# Mutations in a nanobody directed at ribosomal protein bS20

The target is small ribosomal subunit protein bS20 from an Alphaproteobacteria bacterium.

Target sequence: MADHKSALKRIRQTKVRTARNKDRISRIRTFIKKFISSLGSKDANATFKAAQSEIQRGVTKGVLHKNTAGRKISRLNKMLKASEVK

Starting nanobody (VHH), numbered sequentially along the chain: QVQLQESGGGLVQAGGSLRLSCAASGRTYSIYYWGWYRQAPGKERELVATITNGGTPKYADSVRGRFTIARDNAKNTVYLQMNSLNPEDTAVYYCNAYAWNERTLEVDTYWGQGTQVTVSS

Predicted complex (target, then binder):
């Protein structure tokens, strides 16, 4: 029979972890949105690096798989290159 | 999947005007960036104008003051108004759109087939 205290502890820890992961996904979304809004401007390189960094932190914190993060960064870089005025 | 279709190209005299349209159809991804590019024979494709949701339009130096990009988000359509055309504007014009699903953070890039603009002297 499962220990009542152990069950409550697992519920509390899952709730904290879920909230932390949601906050990190929201932060990544915000940085991607900033980069997308900056496409074609002089700020695009800086916002790209910031979005890349936040996506990589998602991997470090276990919110994103490494391969998923790599694909997202690659697609953002492709957008940056396509948006550059020559 | 999103499909882009350009229209409005054609033959025009120097000094004239054309309005290009690009309509998106297909899946309901949010389009957040539109671009117009052009490619003249023997040249690399170049960026002409861009616009984002809520962002200020941006233009290549060669077209600033003559071309205007505008969007109609309700119709998923972007326009390029081209005024004071000269023979150097002759090219195939391509519409480009970036769409993303904010829930999954997936981003995709789409291109149209192109529309020919020919400016005669």
């Amino acid at each position: 029979m499962a220990d009542h205290k152990s069950a409550l502890k697992r519920i509390r820890q899952t709730k904290v972890r879920t909230a932390r992961n949601k906050d990190r996904i929201s932060r990544i979304r915000t940085f991607i949105k900033k980069f997308i809004s900056s496409l074609g401007s002089k700020d695009a390189n800086a916002t790209f690096k910031a979005a890349q960094s936040e996506i990589q932190r998602g991997v470090t914190k276990g919110v994103l798989h490494k391969n998923t993060a790599g694909r997202k960064i690659s697609r953002l870089n492709k957008m940056l290159k396509a948006s550059e005025v020559k | 999947q999103v499909q882009l279709q350009e229209s409005g190209g054609g033959l025009v005299q120097a000094g004239g005007s054309l309005r290009l349209s690009c309509a998106a159809s297909g899946r309901t991804y949010s389009i957040y960036y539109w671009g117009w590019y052009r490619q003249a024979p023997g040249k690399e494709r170049e960026l002409v104008a861009t616009i984002t949701n809520g962002g200020t339009p941006k233009y290549a130096d060669s077209v600033r003051g003559r071309f205007t990009i505008a969007r109609d988000n309700a119709k998923n359509t972007v326009y390029l108004q081209m005024n004071s055309l000269n023979p150097e504007d002759t090219a195939v014009y391509y519409c480009n759109a970036y769409a993303w699903n904010e829930r999954t953070l997936e981003v995709d890039t789409y291109w149209g087939q192109g529309t020919q603009v020919t400016v005669s002297s």

Nothing here has been measured, and all structures and effects on binding are computed predictions.

## 1. Thr52→Ala

Thr52→Ala, in the binder's CDR2, is expected to reduce affinity. Thr52 only grazes target Ile36 and Ser37, yet the alanine design cannot be placed reliably on the target. Such marginal contacts do not explain the loss. The starting sequence remains the working design.

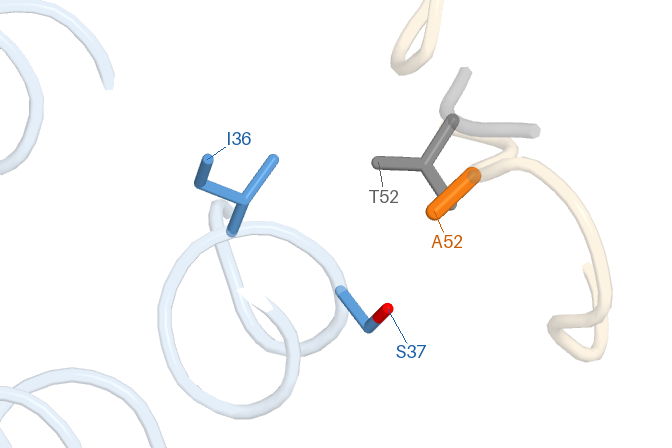
Thr52→Ala beside target Ile36 and Ser37, with the old side chain in gray, the new one in orange and target residues in blue. Dashes in these pictures mark polar contacts in a single prediction; the discussion ignores those that don't recur across predictions.

## 2. Thr52→Asn

With Thr52→Asn, predicted binding is essentially unchanged. The longer amide side chain rests against target Ser37 and hydrogen-bonds to its backbone, where threonine makes only glancing contact. The new bond may do little more than replace one to water, and the mutation is not kept.

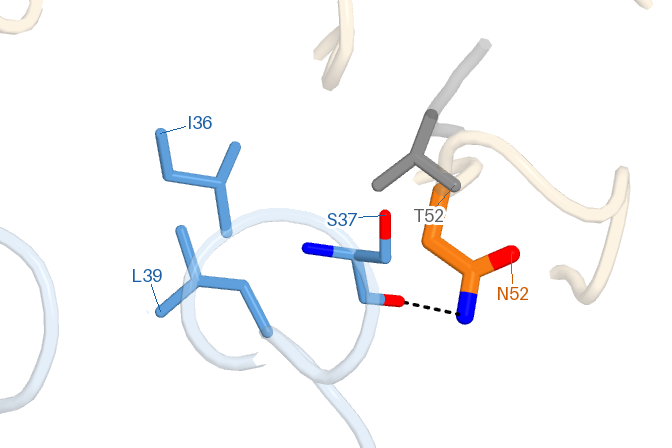
Thr52→Asn with target Ile36, Ser37 and Leu39.

## 3. Tyr98→His + Trp100→Gln

The CDR3 pair Tyr98→His + Trp100→Gln is predicted to diminish binding. In the working design, Tyr98 lies against target Leu39 and Met79 and hydrogen-bonds to the Met79 backbone, while Trp100 covers target Arg29, Ile32 and Ile36. The new design has no dependable pose and is dropped. Smaller, more polar side chains probably suit this largely hydrophobic surface poorly, although the effects of the two cannot be separated.

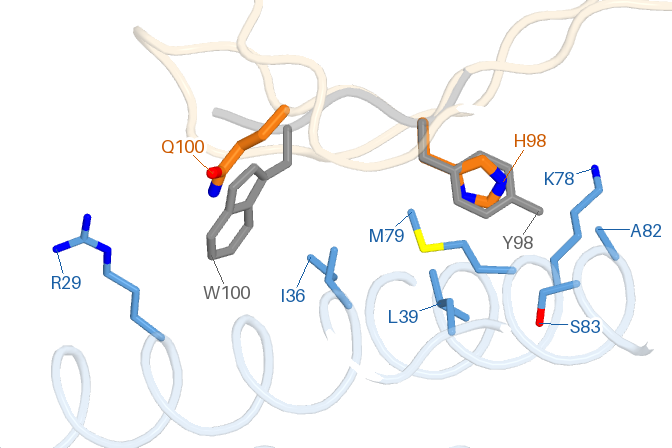
Tyr98→His + Trp100→Gln laid onto the working design's pose, near target Arg29, Ile36, Leu39 and Met79.

## 4. Lys58→His + Tyr98→Ile

Lys58→His + Tyr98→Ile is expected to enhance affinity, and both mutations enter the working design. Ile98 gives up the tyrosine's hydrogen bond and its contact with target Leu39, but stays against Met79 and reaches Ile36. In CDR2, His58 touches target Gly40, whereas lysine also meets Ser41. Elsewhere, binder Tyr32 gains a hydrogen bond to target Ser37, and binder Tyr37 meets target Ser83. A branched aliphatic residue plausibly fits well between target Ile36 and Met79, but either mutation could supply the gain.

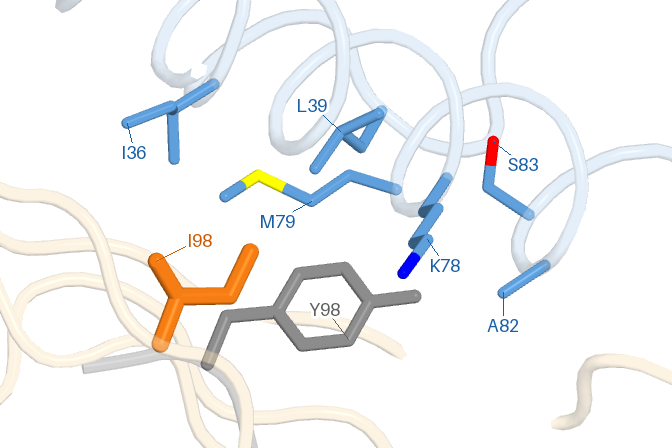
Tyr98→Ile among target Ile36, Leu39, Met79 and Ser83.

## 5. Thr52→Ser

Thr52→Ser leaves predicted affinity about where it is. Serine keeps the hydroxyl, lacks the methyl group and settles against target Ser37, which threonine only brushes. The methyl appears to contribute little, and the working design retains Thr52.

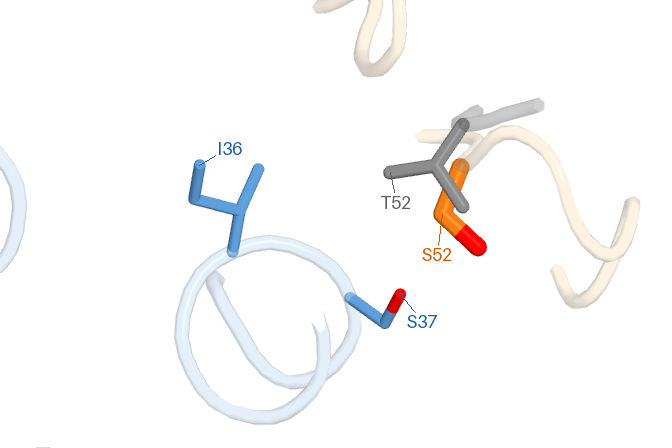
Thr52→Ser next to target Ile36 and Ser37.

## 6. Tyr32→Met + Leu105→Phe

Predicted binding is weaker with Tyr32→Met + Leu105→Phe, and neither is adopted. In CDR1, Met32 preserves contact with target Lys33 and Ile36 but loses the hydrogen bond to Ser37. In CDR3, Leu105 nestles among target Ile25, Ile28, Arg29 and Lys72, with a hydrogen bond from its backbone to Lys72. Phe105 retains only Arg29, which suggests that the rigid ring fits this hollow poorly. Binder Tyr33, Tyr37 and Glu102 also lose packing against target Ile36, Ser83 and Arg29, respectively. Both mutations may share in the decline.

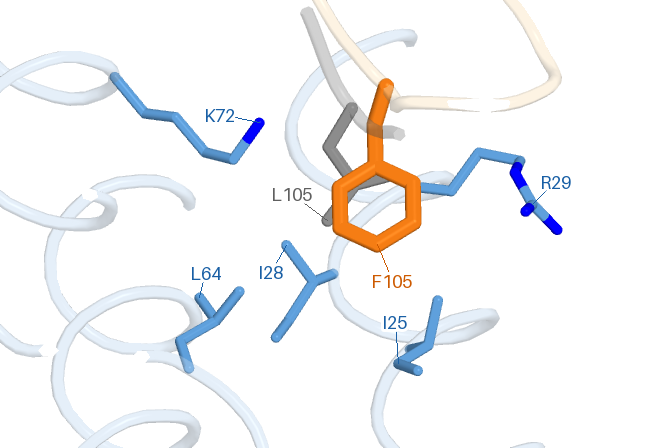
Leu105→Phe with target Ile25, Ile28, Arg29, Leu64 and Lys72.

## 7. Thr52→Lys + Thr104→Asp + Val107→Leu

The design carrying Thr52→Lys + Thr104→Asp + Val107→Leu is far inferior by the score and is set aside. In the working design, Thr52 skims target Ile36 and Ser37, while in CDR3 the Thr104 backbone hydrogen-bonds to target Lys72 and Val107 rests on target Met79. No reliable complex emerges after mutation. A long, charged lysine or a larger leucine might crowd the interface, but the cause is unresolved.

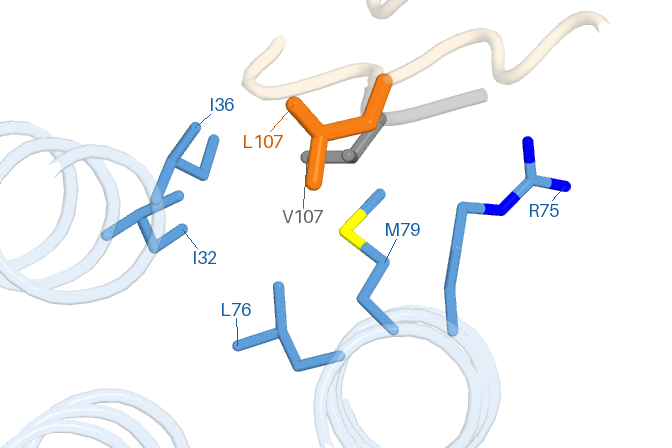
Val107→Leu near target Ile32, Ile36, Arg75, Leu76 and Met79.

## 8. Thr50→Tyr + Leu105→Asp

Thr50→Tyr + Leu105→Asp is expected to reduce affinity sharply. Thr50, in CDR2, sits just within reach of target Leu39, and Leu105 occupies the hollow beside target Ile25 and Ile28. The new design's position on the target is uncertain. Burying a carboxylate against isoleucines would probably be costly, and tyrosine may be too bulky at position 50. The working design stands.

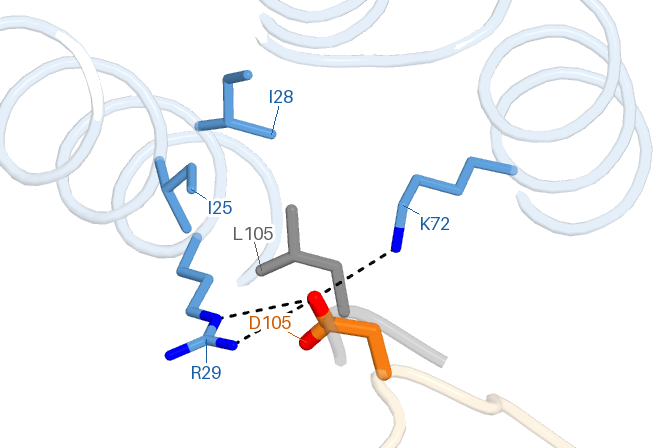
Leu105→Asp with target Ile25, Ile28, Arg29 and Lys72.

## 9. His58→Thr + Thr104→Asp

His58→Thr + Thr104→Asp is level with the working design by the score and is not carried forward. Thr58 exchanges the histidine's contact with target Gly40 for a faint one with Leu39. Binder Glu44 gains contact with target Lys86, while binder Tyr37 leaves target Ala82. Asp104 keeps the hydrogen bond to target Lys72, as is reasonable for a bond made by the binder's main chain. This tolerance points toward Lys52 or Leu107 as the likelier liability in design 7.

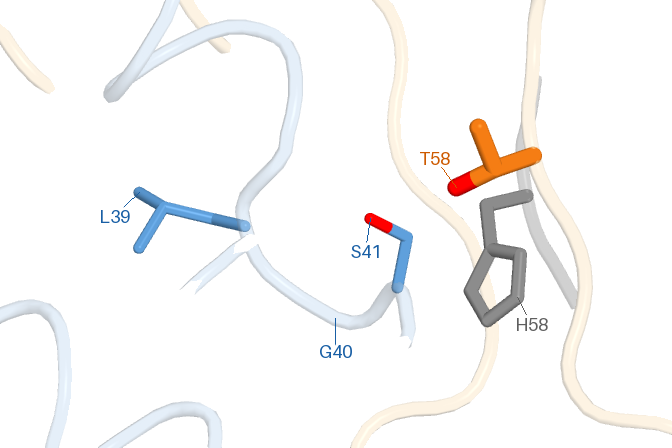
His58→Thr beside target Leu39, Gly40 and Ser41.

## 10. Tyr32→Gly + Leu105→Phe

For Tyr32→Gly + Leu105→Phe, predicted binding is much weaker. The design yields no trustworthy pose and is discarded. Glycine removes the side chain that spans target Lys33, Ile36 and Ser37, while phenylalanine again replaces the leucine beside target Ile25 and Ile28. Design 6 differs only in having Met32 and loses less, so side-chain packing at position 32, or a less flexible backbone there, seems to matter.

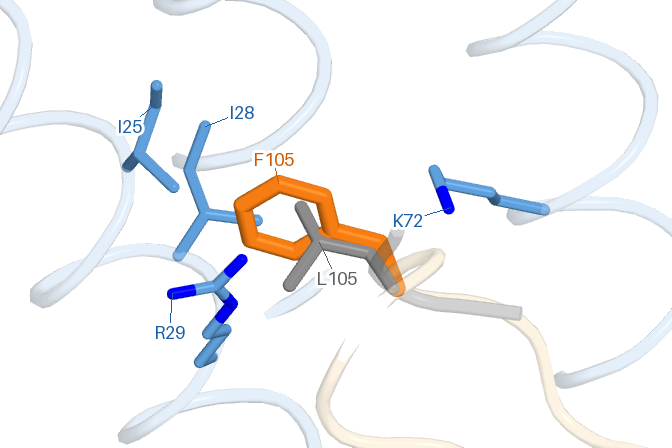
Leu105→Phe among target Ile25, Ile28, Arg29 and Lys72.

## 11. Tyr32→Ala

On its own, Tyr32→Ala is predicted to diminish binding. Alanine loses the contact with target Lys33 and the hydrogen bond to Ser37, and scarcely reaches Ile36. Binder Tyr33 and Ile98 also part from target Ile36, although binder Trp100 now meets it. This single mutation isolates the value of Tyr32, which appears both to cover the target helix and to help seat nearby binder residues. The tyrosine stays.

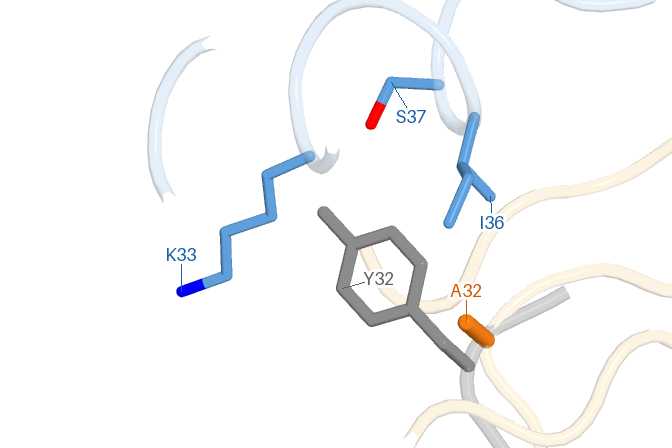
Tyr32→Ala facing target Lys33, Ile36 and Ser37.

## 12. Trp100→Phe

Trp100→Phe is predicted to boost binding and joins the working design. At this stage tryptophan contacts target Arg29 and Ile32, and phenylalanine keeps both while adding Lys33 and Ile36. The smaller ring probably sits more snugly along the helix, against the isoleucines and the aliphatic stems of the basic residues. The gain comes even though binder Tyr32 loses its hydrogen bond to target Ser37 and binder Tyr37 loses contact with target Ala82.

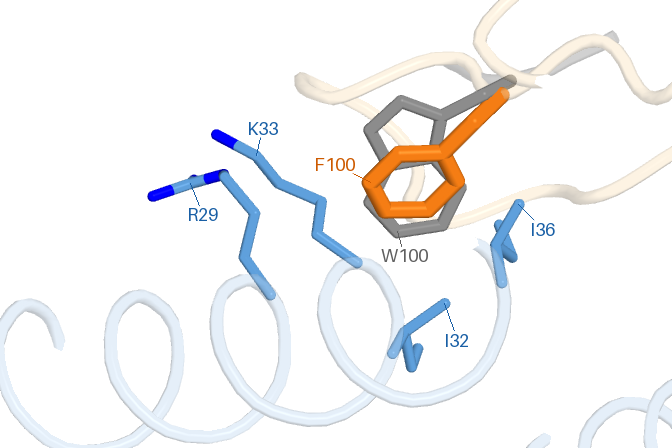
Trp100→Phe with target Arg29, Ile32, Lys33 and Ile36.

## 13. Tyr33→Ala + Thr52→Ala + Asn53→Ser

Predicted binding is stronger with Tyr33→Ala + Thr52→Ala + Asn53→Ser, and all three pass into the working design. In CDR1, Tyr33 lies against target Ile36 and Leu39, whereas Ala33 only brushes Ile36. Binder position 52 touches target Ser37 before and after, and position 53 has no persistent contact in either form. Binder Tyr32 recovers its hydrogen bond to target Ser37, and framework residues Tyr37 and Leu47 meet target Ala82 and Ser83, respectively, while binder Phe100 loses target Ile36.

Removing bulk may let the surrounding residues settle more favorably, though no single mutation can be credited. Thr52→Ala alone is unfavorable in design 1, so its effect either depends on context or is outweighed here.

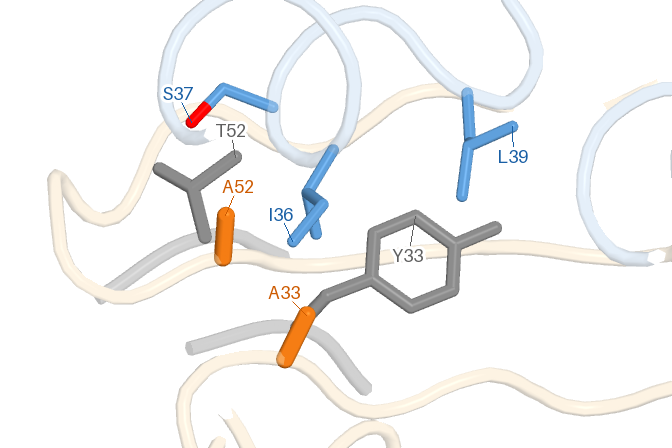
Tyr33→Ala + Thr52→Ala near target Ile36, Ser37 and Leu39.

## 14. Thr50→Glu + Leu105→Val

Thr50→Glu + Leu105→Val is markedly inferior by the score. In the working design, Thr50 now rests against target Leu39 and hydrogen-bonds to its backbone, and Leu105 still contacts target Ile25, Ile28, Arg29 and Lys72. The new design lacks a well-defined pose and is not kept. Glutamate may bring excess length and charge to a close contact, and valine may be too short to fill the leucine's place.

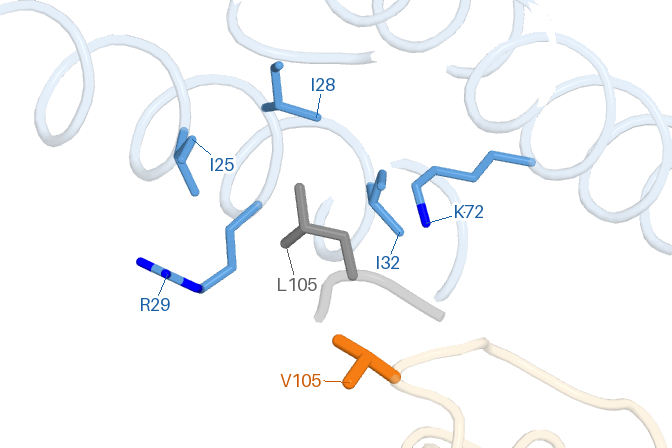
Leu105→Val superimposed on the working design's pose, with target Ile25, Ile28, Arg29, Ile32 and Lys72.

## 15. Ser30→Leu

Ser30→Leu has no appreciable effect on predicted affinity. Neither residue at this CDR1 position makes lasting contact with the target, so the added hydrophobic surface presumably has nothing to bury against. Ser30 is retained.

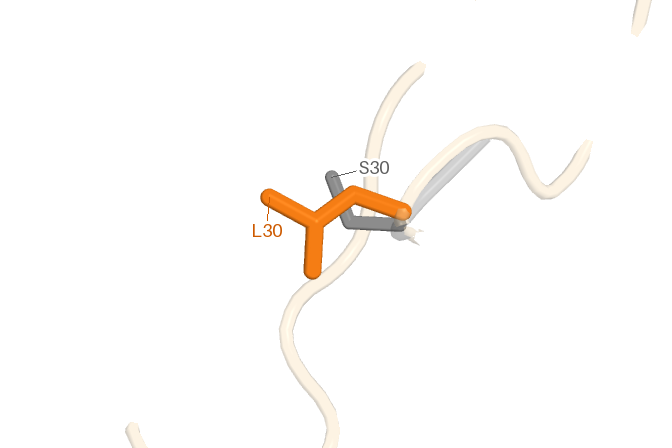
Ser30→Leu, with no target residue near enough to be drawn.

## 16. Tyr29→Asp + Gly54→Asp + Glu106→Asp

With Tyr29→Asp + Gly54→Asp + Glu106→Asp, expected affinity is about the same, and the working design is unchanged. Binder positions 29 in CDR1 and 54 in CDR2 form no stable target contact before or after. In CDR3, Glu106 forms salt bridges with target Lys72 and Arg75, while the shorter Asp106 pairs only with Lys72. Binder Phe100 regains target Ile36. Extra negative charge away from the interface brings no evident net benefit, despite the target's basic character.

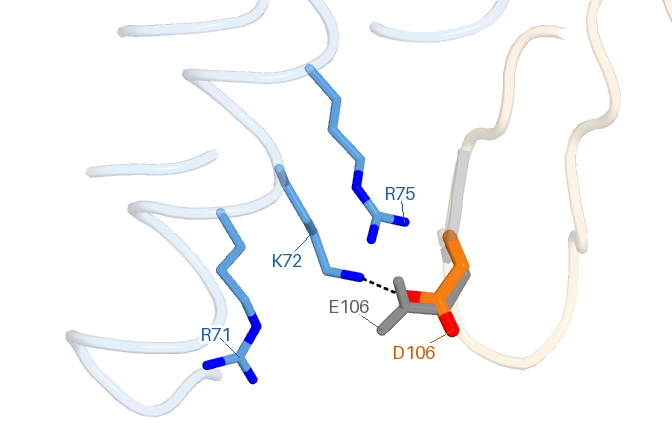
Glu106→Asp beside target Arg71, Lys72 and Arg75.

## The final design and what the target favors

Design 13 is the best overall, with a confidently modelled interface and far stronger predicted binding than the starting nanobody. It carries Tyr33→Ala + Thr52→Ala + Asn53→Ser + Lys58→His + Tyr98→Ile + Trp100→Phe.

Final sequence: QVQLQESGGGLVQAGGSLRLSCAASGRTYSIYAWGWYRQAPGKERELVATIASGGTPHYADSVRGRFTIARDNAKNTVYLQMNSLNPEDTAVYYCNAIAFNERTLEVDTYWGQGTQVTVSS

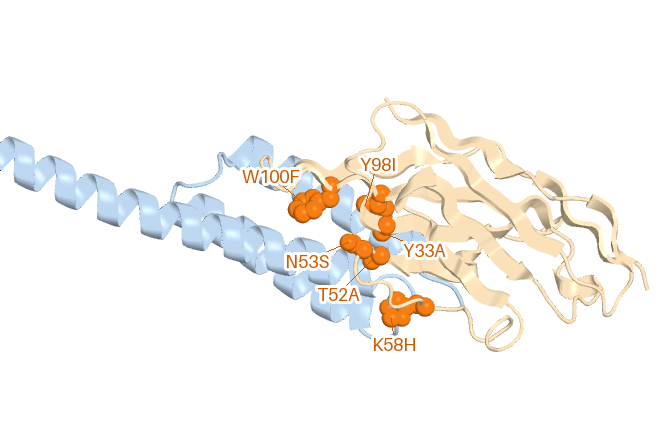
The whole final complex, with the target in pale blue, the binder in pale orange and side chains that differ from the start as orange spheres.

The predictions favor a CDR3 that lays hydrophobic side chains of matching size along the target's helices. Binder Ile98 spans target Ile36 and Met79, Phe100 covers target Arg29, Ile32 and Lys33, Leu105 fills the hollow by target Ile25 and Ile28, and Val107 meets target Arg75, Leu76 and Met79. Among these, only the preference for phenylalanine over tryptophan is isolated by a single mutation. Acidic residues border this core, with binder Glu102 pairing with target Lys33, Glu106 with target Lys72 and Arg75, and Asp108 with target Arg75. Binder position 104 bonds through its backbone and appears to accept threonine or aspartate.

Outside CDR3, the predictions favor tyrosine at binder position 32, against target Lys33, Ile36 and Ser37. They are also consistent with small residues at positions 33 and 52 in combination, a compact threonine at 50 beside target Leu39, and histidine at 58 along the target's Gly40 loop. Framework Tyr37 and Leu47 extend the interface to target Ala82 and Ser83.

The clearest change to avoid is truncating binder Tyr32. On the evidence of combined mutations, the predictions also disfavor polar replacements at 98 and 100 together, a charged, aromatic or shorter residue at 105, a bulky or charged one at 50, and lysine at 52 alongside leucine at 107. Adding hydrophobicity or charge at positions that do not reach the target brings no predicted gain.